Designing a minibinder against a Streptomycetaceae DUF402 protein

The target was a DUF402 domain-containing protein from Streptomycetaceae.

Target sequence: MLKAGRQKVRYAAAVLHDDGVRIGVTAPWALPRVRDFGFVRFEPGDVFTEHYWRDRWYAVKEVRGPGGRLKGWYCDITRPAVVTDDGVCVEDLDLDLWRSADGGTVLRLDEDEFARSGLAVRDPEAAGRALGALEELEALARGGGFSALLAG

Starting binder: QDEEDIYNEFSAALVALARGDVEEARRLLEGLSPEEAEALLRSFRQFFAALSPAQRESFARYAVEVRRSR

Here is the predicted structure of the unmutated complex.
């Protein structure tokens, strides 16, 4: 999670696929220590498969632990991705969602950060898009999950 | 907490490993205890072992950039 309005985060990732609409990349948890969110722990050996869309207001990150066991999906609400020759760039809009591997836990995250960001005043259309995107992801997460979305 | 900021610090070590520069990767991890550094390097090597040669090459050139809303 980024600090309000001030951070640009950049990390290397391997390209898995790009169909011109959705790009998939993979990167490892590159920190030496466990990060415990309560609902999930991220740790060395975790691998993220990250999906970005040029036409959707979210990113979906599949998280697998050491040995390949699915932990769940961490989803970020973003402006649509901009893809260039050397990377993918997104603007994070603070809202996030977690879906556990079995779908038994679905959590909306960081709504207080979104409220404090001022986006609803600065750019009400983007704020509306962000909230709509979160509603779409939550409906998928509580329904059948992300498999249909990620199939195409 | 700014886990993504910390993530950036160690991503350079991953890029060094992808390029085969083990000495640079270790230098970039010098701020960690020996145990922490070895655990992280082990996890990095396992990650790369699962990638195809083309995917590993893309890792050295390709990045995700995340910006805050203003």
């Amino acid at each position: 999670m980024l600090k309000a309005g001030r951070q640009k985060v950049r990390y290397a990732a391997a390209v898995l696929h790009d169909d011109g609409v959705r790009i998939g990349v993979t990167a490892p948890w590159a920190l030496p220590r466990v990060r415990d969110f309560g609902f999930v722990r991220f740790e060395p050996g975790d691998v993220f498969t990250e999906h970005y869309w040029r036409d959707r207001w979210y990113a979906v990150k599949e998280v697998r632990g050491p040995g390949g066991r699915l932990k769940g999906w961490y989803c970020d609400i973003t402006r649509p991705a901009v893809v260039t020759d050397d990377g993918v760039c997104v603007e994070d809009l603070d809202l996030d969602l977690w879906r556990s591997a079995d779908g038994g836990t679905v959590l909306r995250l960081d709504e207080d950060e979104f409220a404090r960001s001022g986006l609803a005043v600065r750019d009400p259309e983007a704020a509306g898009r962000a909230l709509g995107a979160l509603e779409e992801l939550e409906a998928l997460a509580r329904g059948g999950g992300f498999s249909a979305l990620l199939a195409g | 907490q700014d886990e993504e900021d910390i993530y950036n610090e160690f991503s350079a070590a991953l890029v060094a490993l992808a390029r085969g520069d083990v000495e640079e990767a270790r230098r970039l991890l010098e701020g960690l205890s020996p145990e922490e550094a070895e655990a992280l390097l082990r996890s990095f090597r396992q990650f790369f072992a699962a990638l195809s040669p083309a995917q590993r090459e893309s890792f050295a050139r390709y990045a995700v950039e995340v910006r805050r809303s203003r």

All structures and outcomes described here came from a predictive model rather than from measurement, and real binding may differ.

The first variant, N8Y, was predicted to be neutral. In the binder's first helix, Asn8 had rested against target Val9 and hydrogen-bonded to the backbone of Arg10. Tyrosine only grazed Arg10, so the hydrogen bond appeared dispensable. The starting binder remained the parent sequence.

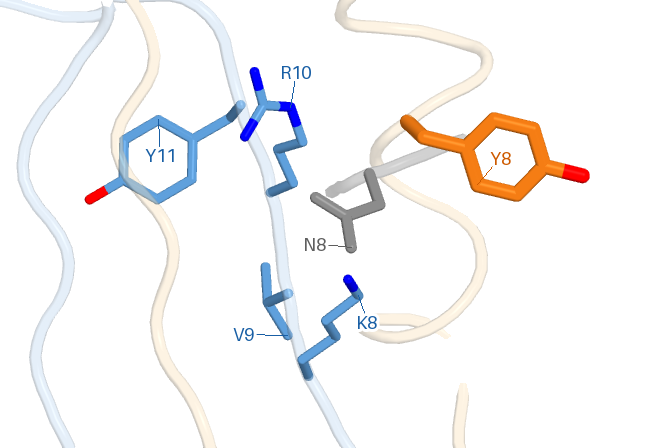
N8Y near target Val9 and Arg10, with the old side chain in gray, the new one in orange and target residues in blue. In every panel, a dashed line is a polar contact in that particular model; the discussion ignores those that don't recur across predictions.

Y7V, in the same helix, was also computed to be neutral and was not kept. The binder's ring had lain against target Tyr11 and Ala30, whereas valine met Leu31. One nonpolar contact may have compensated for another.

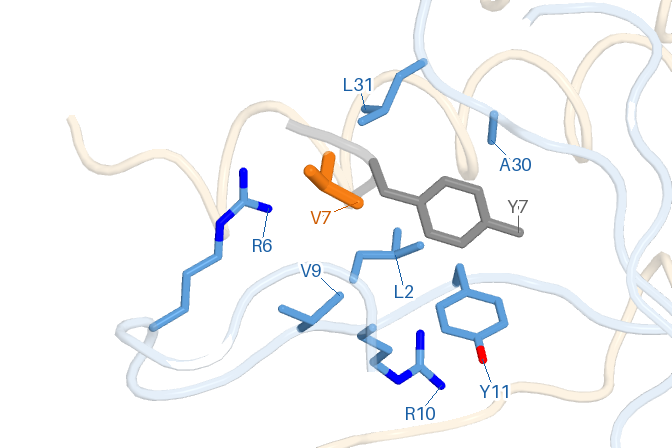
Y7V with target Tyr11, Ala30 and Leu31.

N8L+Y62T+V66D+R67K was level with the parent sequence by the score and was set aside. Binder Thr62, in a loop, kept target Val15 but lost much of tyrosine's reach, including Ile23 and Val25. In the binder's strand, Asp66 formed a salt bridge with target Lys3 but approached the like charges of Asp76 and Asp92. Binder Leu8 and Lys67 touched target Arg10 and Lys8, respectively. Backbone pairing at binder positions 62, 66 and 67 survived, which may explain the tolerance.

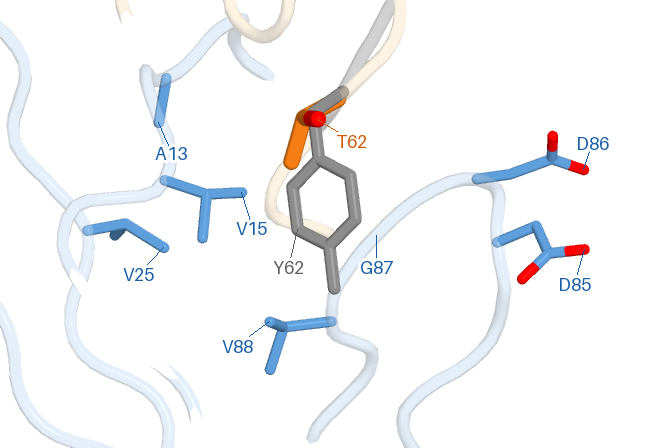
Y62T with target Ala13, Val15, Val25 and Gly87.

Y7M was predicted to be neutral and was not adopted. Methionine exchanged the ring's contacts with target Tyr11 and Ala30 for Val9 and Leu31. Like valine, it suggested that this nonpolar surface accepted several side-chain shapes.

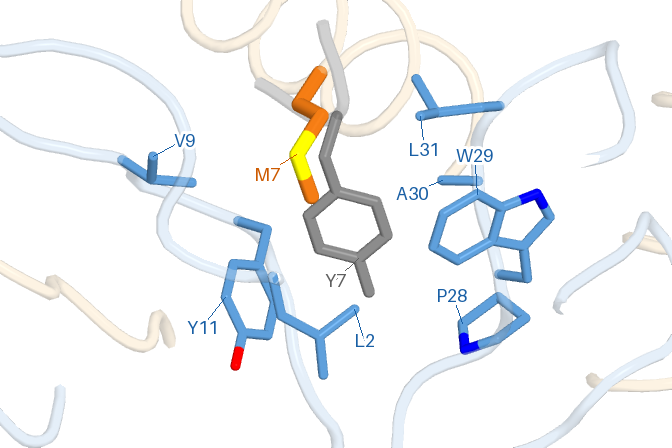
Y7M among target Val9, Tyr11, Ala30 and Leu31.

R68L, in the binder's tail, made no appreciable difference by the score, and the parent sequence stood. Arginine had run along target Lys3 to Gly5 and Gln7 and formed a salt bridge with Asp94. Leucine lost the bridge but touched Gln7 and Asp92, and its new backbone hydrogen bond with Gln7 perhaps offset the loss.

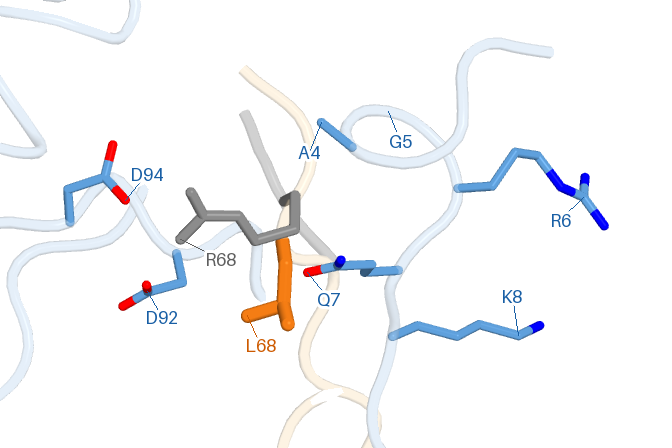
R68L with target Gln7, Asp92 and Asp94.

L40F, in the binder's third helix, was computed to be favorable and became part of the parent sequence. Both side chains contacted Ala30, Leu31 and Pro32 in a target loop, so the partners alone did not explain the gain, although a broad ring may have covered this nonpolar patch better. Elsewhere, binder Phe59 replaced Leu14 against target Pro28, and binder Arg61 gained a hydrogen bond to the backbone of target Asp85.

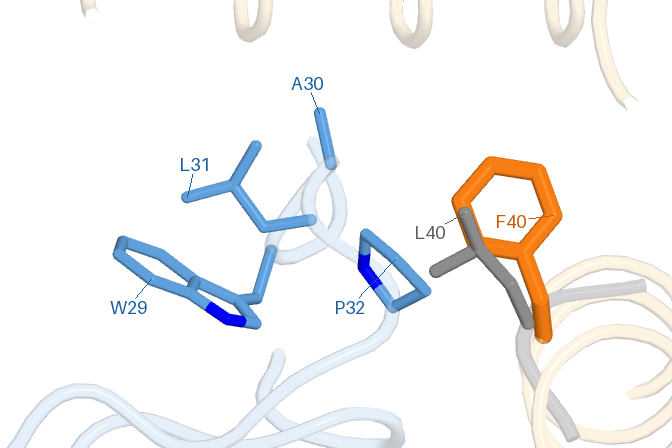
L40F beside target Ala30, Leu31 and Pro32.

Against this new parent sequence, V64I was predicted to be neutral and was not retained. This strand residue kept its backbone pairing with target Tyr11 and its contacts with Tyr11 and Tyr52, while the larger side chain also reached Ala13, Val25 and Val88. More contact did not by itself make a better design.

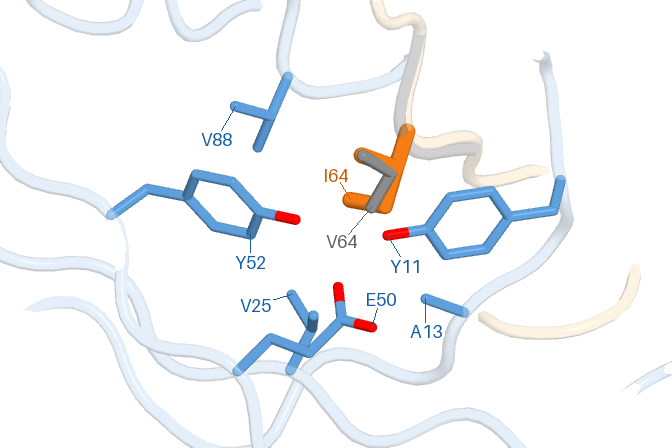
V64I among target Tyr11, Ala13, Val25, Tyr52 and Val88.

E3M+F47E+S58A+R68Q was predicted to be strongly deleterious and was discarded. In the binder's third helix, Phe47 had covered target Thr26, Ala27, Pro28 and Val47, of which glutamate retained only Val47. Binder Ala58 lost serine's hydrogen bond to the target Val15 backbone, Gln68 touched target Arg6 without the former backbone bond, and Met3 merely brushed the target. Placing a charge on a largely nonpolar patch was a plausible cause, though no substitution was isolated.

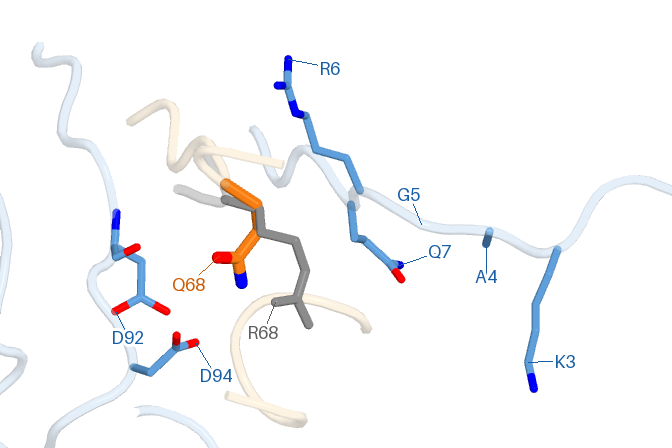
R68Q near target Gly5, Arg6 and Gln7.

F40V+Q55G+Y62L+S69R was far inferior by the score and was dropped. Binder Val40 held target Pro32 but lost Ala30 and Leu31, and Gly55 reduced an already marginal contact. Binder Leu62 lost tyrosine's hydrogen bonds to the backbone of target Thr84 and Gly87. Binder Arg69 formed a salt bridge with target Glu91, but lost backbone pairing with Asp92 and approached the positive Arg122. Any of these changes could have contributed.

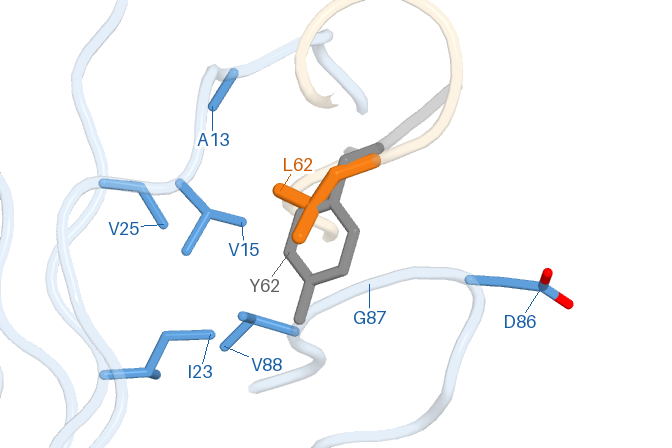
Y62L with target Ala13, Val15, Ile23 and Gly87.

S58I, in the binder's fourth helix, was computed to be highly unfavorable and was rejected. Serine had touched target Val15 and hydrogen-bonded to its backbone, while isoleucine, which has no hydroxyl, found no stable partner. Nearby, binder Phe59, Arg61 and Tyr62 lost contacts with target Pro28, Asp85 and Ile23, respectively, suggesting that the bulkier residue disturbed the whole segment.

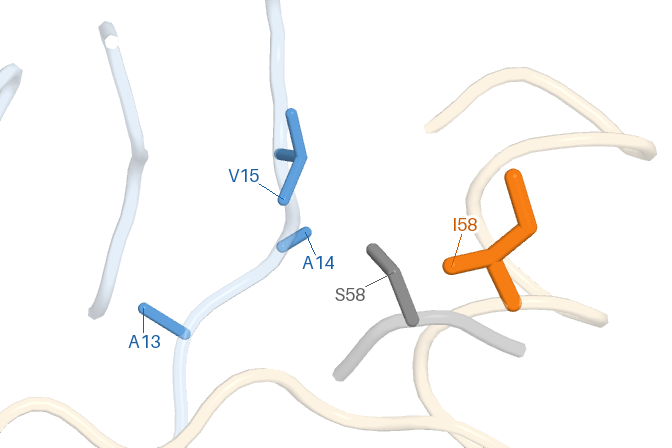
S58I beside target Ala13, Ala14 and Val15.

F47I was predicted to be strongly deleterious, leaving the parent sequence unchanged. Isoleucine still met target Ala27, Pro28 and Val47 but lost Thr26. Binder Phe40 also came away from target Leu31 and Pro32, and binder Ser43 from target Pro44. Hydrophobicity alone seemed insufficient here, and the flat ring may have seated the entire third helix.

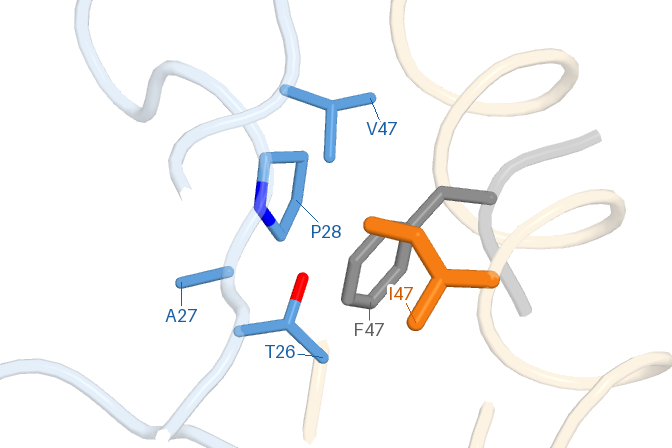
F47I with target Thr26, Ala27, Pro28 and Val47.

I6Y+Q55Y+S58A+V64L was much inferior by the score and was not carried forward. Binder Ile6 and Gln55 had only skimmed the target, while Ser58 had bonded to target Val15 and Val64 had sat against target Tyr11 and Tyr52. The variant could not be placed reliably on the target, so no new contacts were available to explain the result.

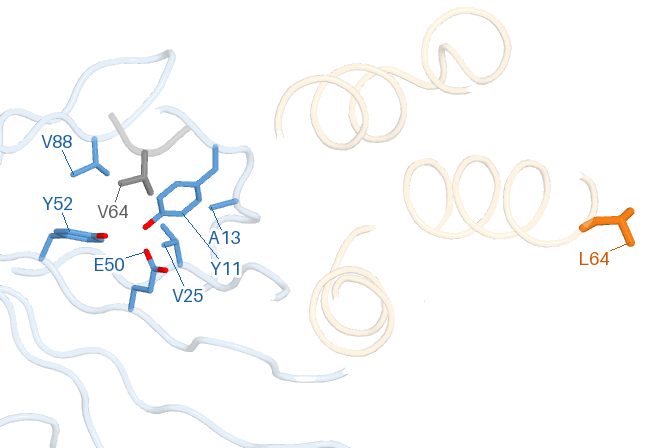
V64L near target Tyr11 and Tyr52, with the variant laid onto the pose of the parent sequence.

F47K+V64I+S69I+R70Q was computed to be very unfavorable and was abandoned. Binder Lys47 kept target Val47 and bonded to the backbone of Pro66, but left Thr26 to Pro28. In the binder's tail, Ile69 and Gln70 gave up the hydrogen bonds to target Glu91, Asp92 and Arg122. Binder Ile64 made the same contacts as when it was neutral alone, so the lost ring or the loosened tail was the likelier cause.

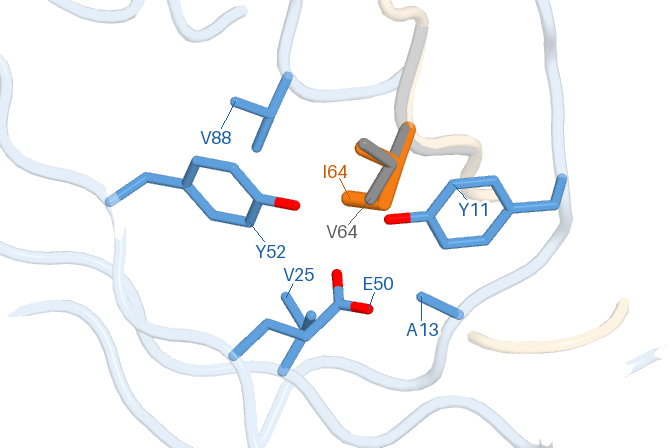
V64I with target Tyr11, Val25, Tyr52 and Val88.

S58V+A60K+A63Y+V64I was predicted to be beneficial and became the parent sequence. In the binder's strand, Tyr63 extended alanine's contact with target Arg10 to Tyr11 and Ala12 while keeping the backbone pairing, and Ile64 again reached target Ala13, Val25 and Val88. Binder position 60 had no steady partner before or after. Binder Val58 lost the hydrogen bond to target Val15, so that bond was evidently not essential in this setting. Broader strand packing may have supplied the gain, but no single substitution could be credited.

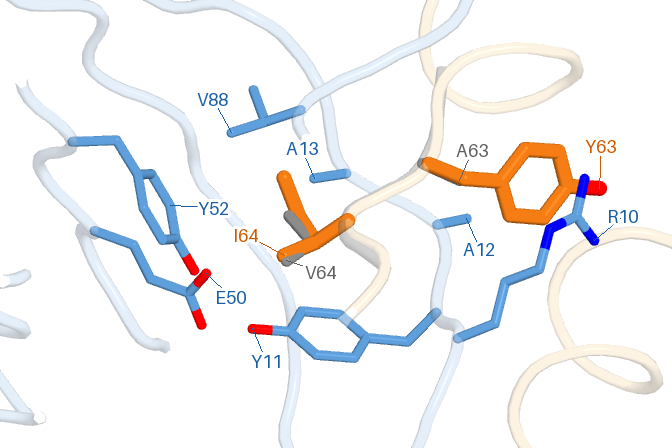
A63Y and V64I with target Arg10, Tyr11, Ala12, Tyr52 and Val88.

R67D was computed to be neutral and was not taken up. Arginine's contacts with target Gly5, Arg6 and Cys89 disappeared, but aspartate preserved the backbone bonds to Val90 and Asp92. Tolerance of a reversed charge suggested that this strand position worked mainly through its backbone.

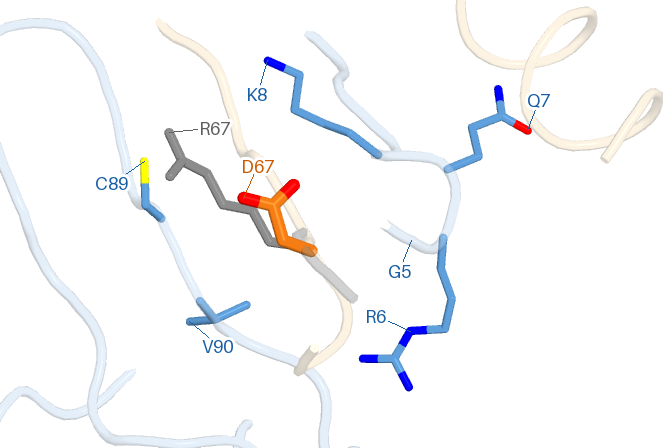
R67D near target Gly5, Arg6, Cys89 and Val90.

F59I+Y63I+V66Y+R67W was far inferior by the score and was discarded. Binder Phe59 had lain against target Ala12, Ala13 and Pro28, and the other replaced residues belonged to the paired strand. No dependable arrangement of the complex emerged. Large rings at 66 and 67 might have crowded the strand, or those removed at 59 and 63 might have been needed, but the contacts could not settle this.

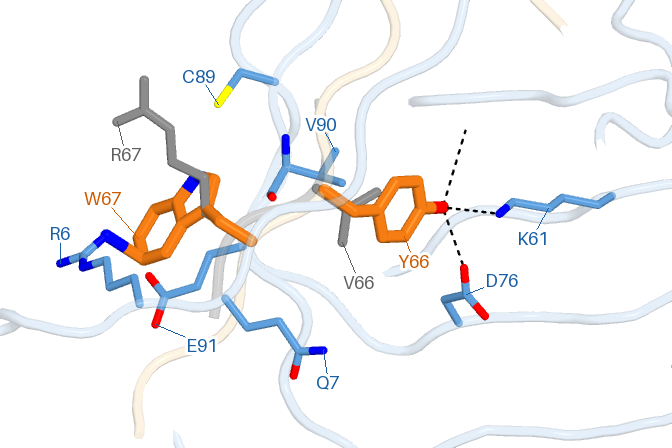
V66Y and R67W near target Arg6, Gln7, Cys89 and Val90.

The best design overall carried L40F+S58V+A60K+A63Y+V64I. It was far superior to the starting binder by the score, and its interface was predicted with confidence.

Final binder: QDEEDIYNEFSAALVALARGDVEEARRLLEGLSPEEAEAFLRSFRQFFAALSPAQREVFKRYYIEVRRSR

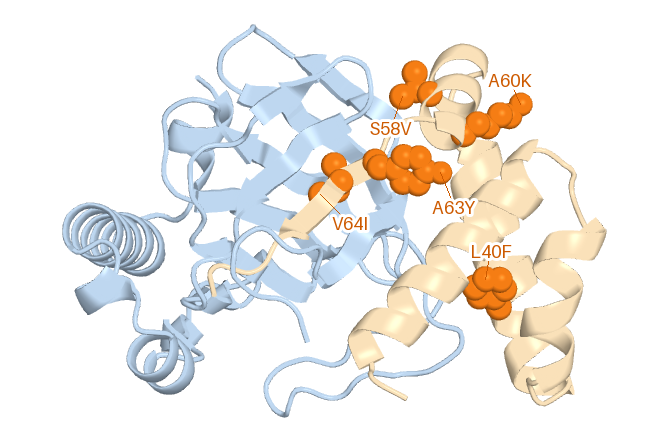
The whole final complex, with the target in pale blue, the binder in pale orange and the side chains from L40F+S58V+A60K+A63Y+V64I as orange spheres.

The predictions favored a binder whose residues 62 to 69 paired through the backbone between two target segments, around Val9 to Ala13 and Asp86 to Asp92. Tyrosine at binder position 63 and isoleucine at 64 suited this strand as part of a combination, while 67 accepted either charge. They also favored phenylalanine at binder position 40, by target Pro32, and at 47, over target Thr26 to Pro28 and Val47. Binder positions 7, 8 and 68 tolerated the single substitutions tried.

The clearest things to avoid, by these predictions, were removing the ring at 47 and placing isoleucine at 58, where serine or, in combination, valine was accepted. With less certainty, because the changes came in groups, they also argued against shrinking 40, replacing the hydrogen-bonding Ser69, and putting large aromatic side chains at 66 and 67.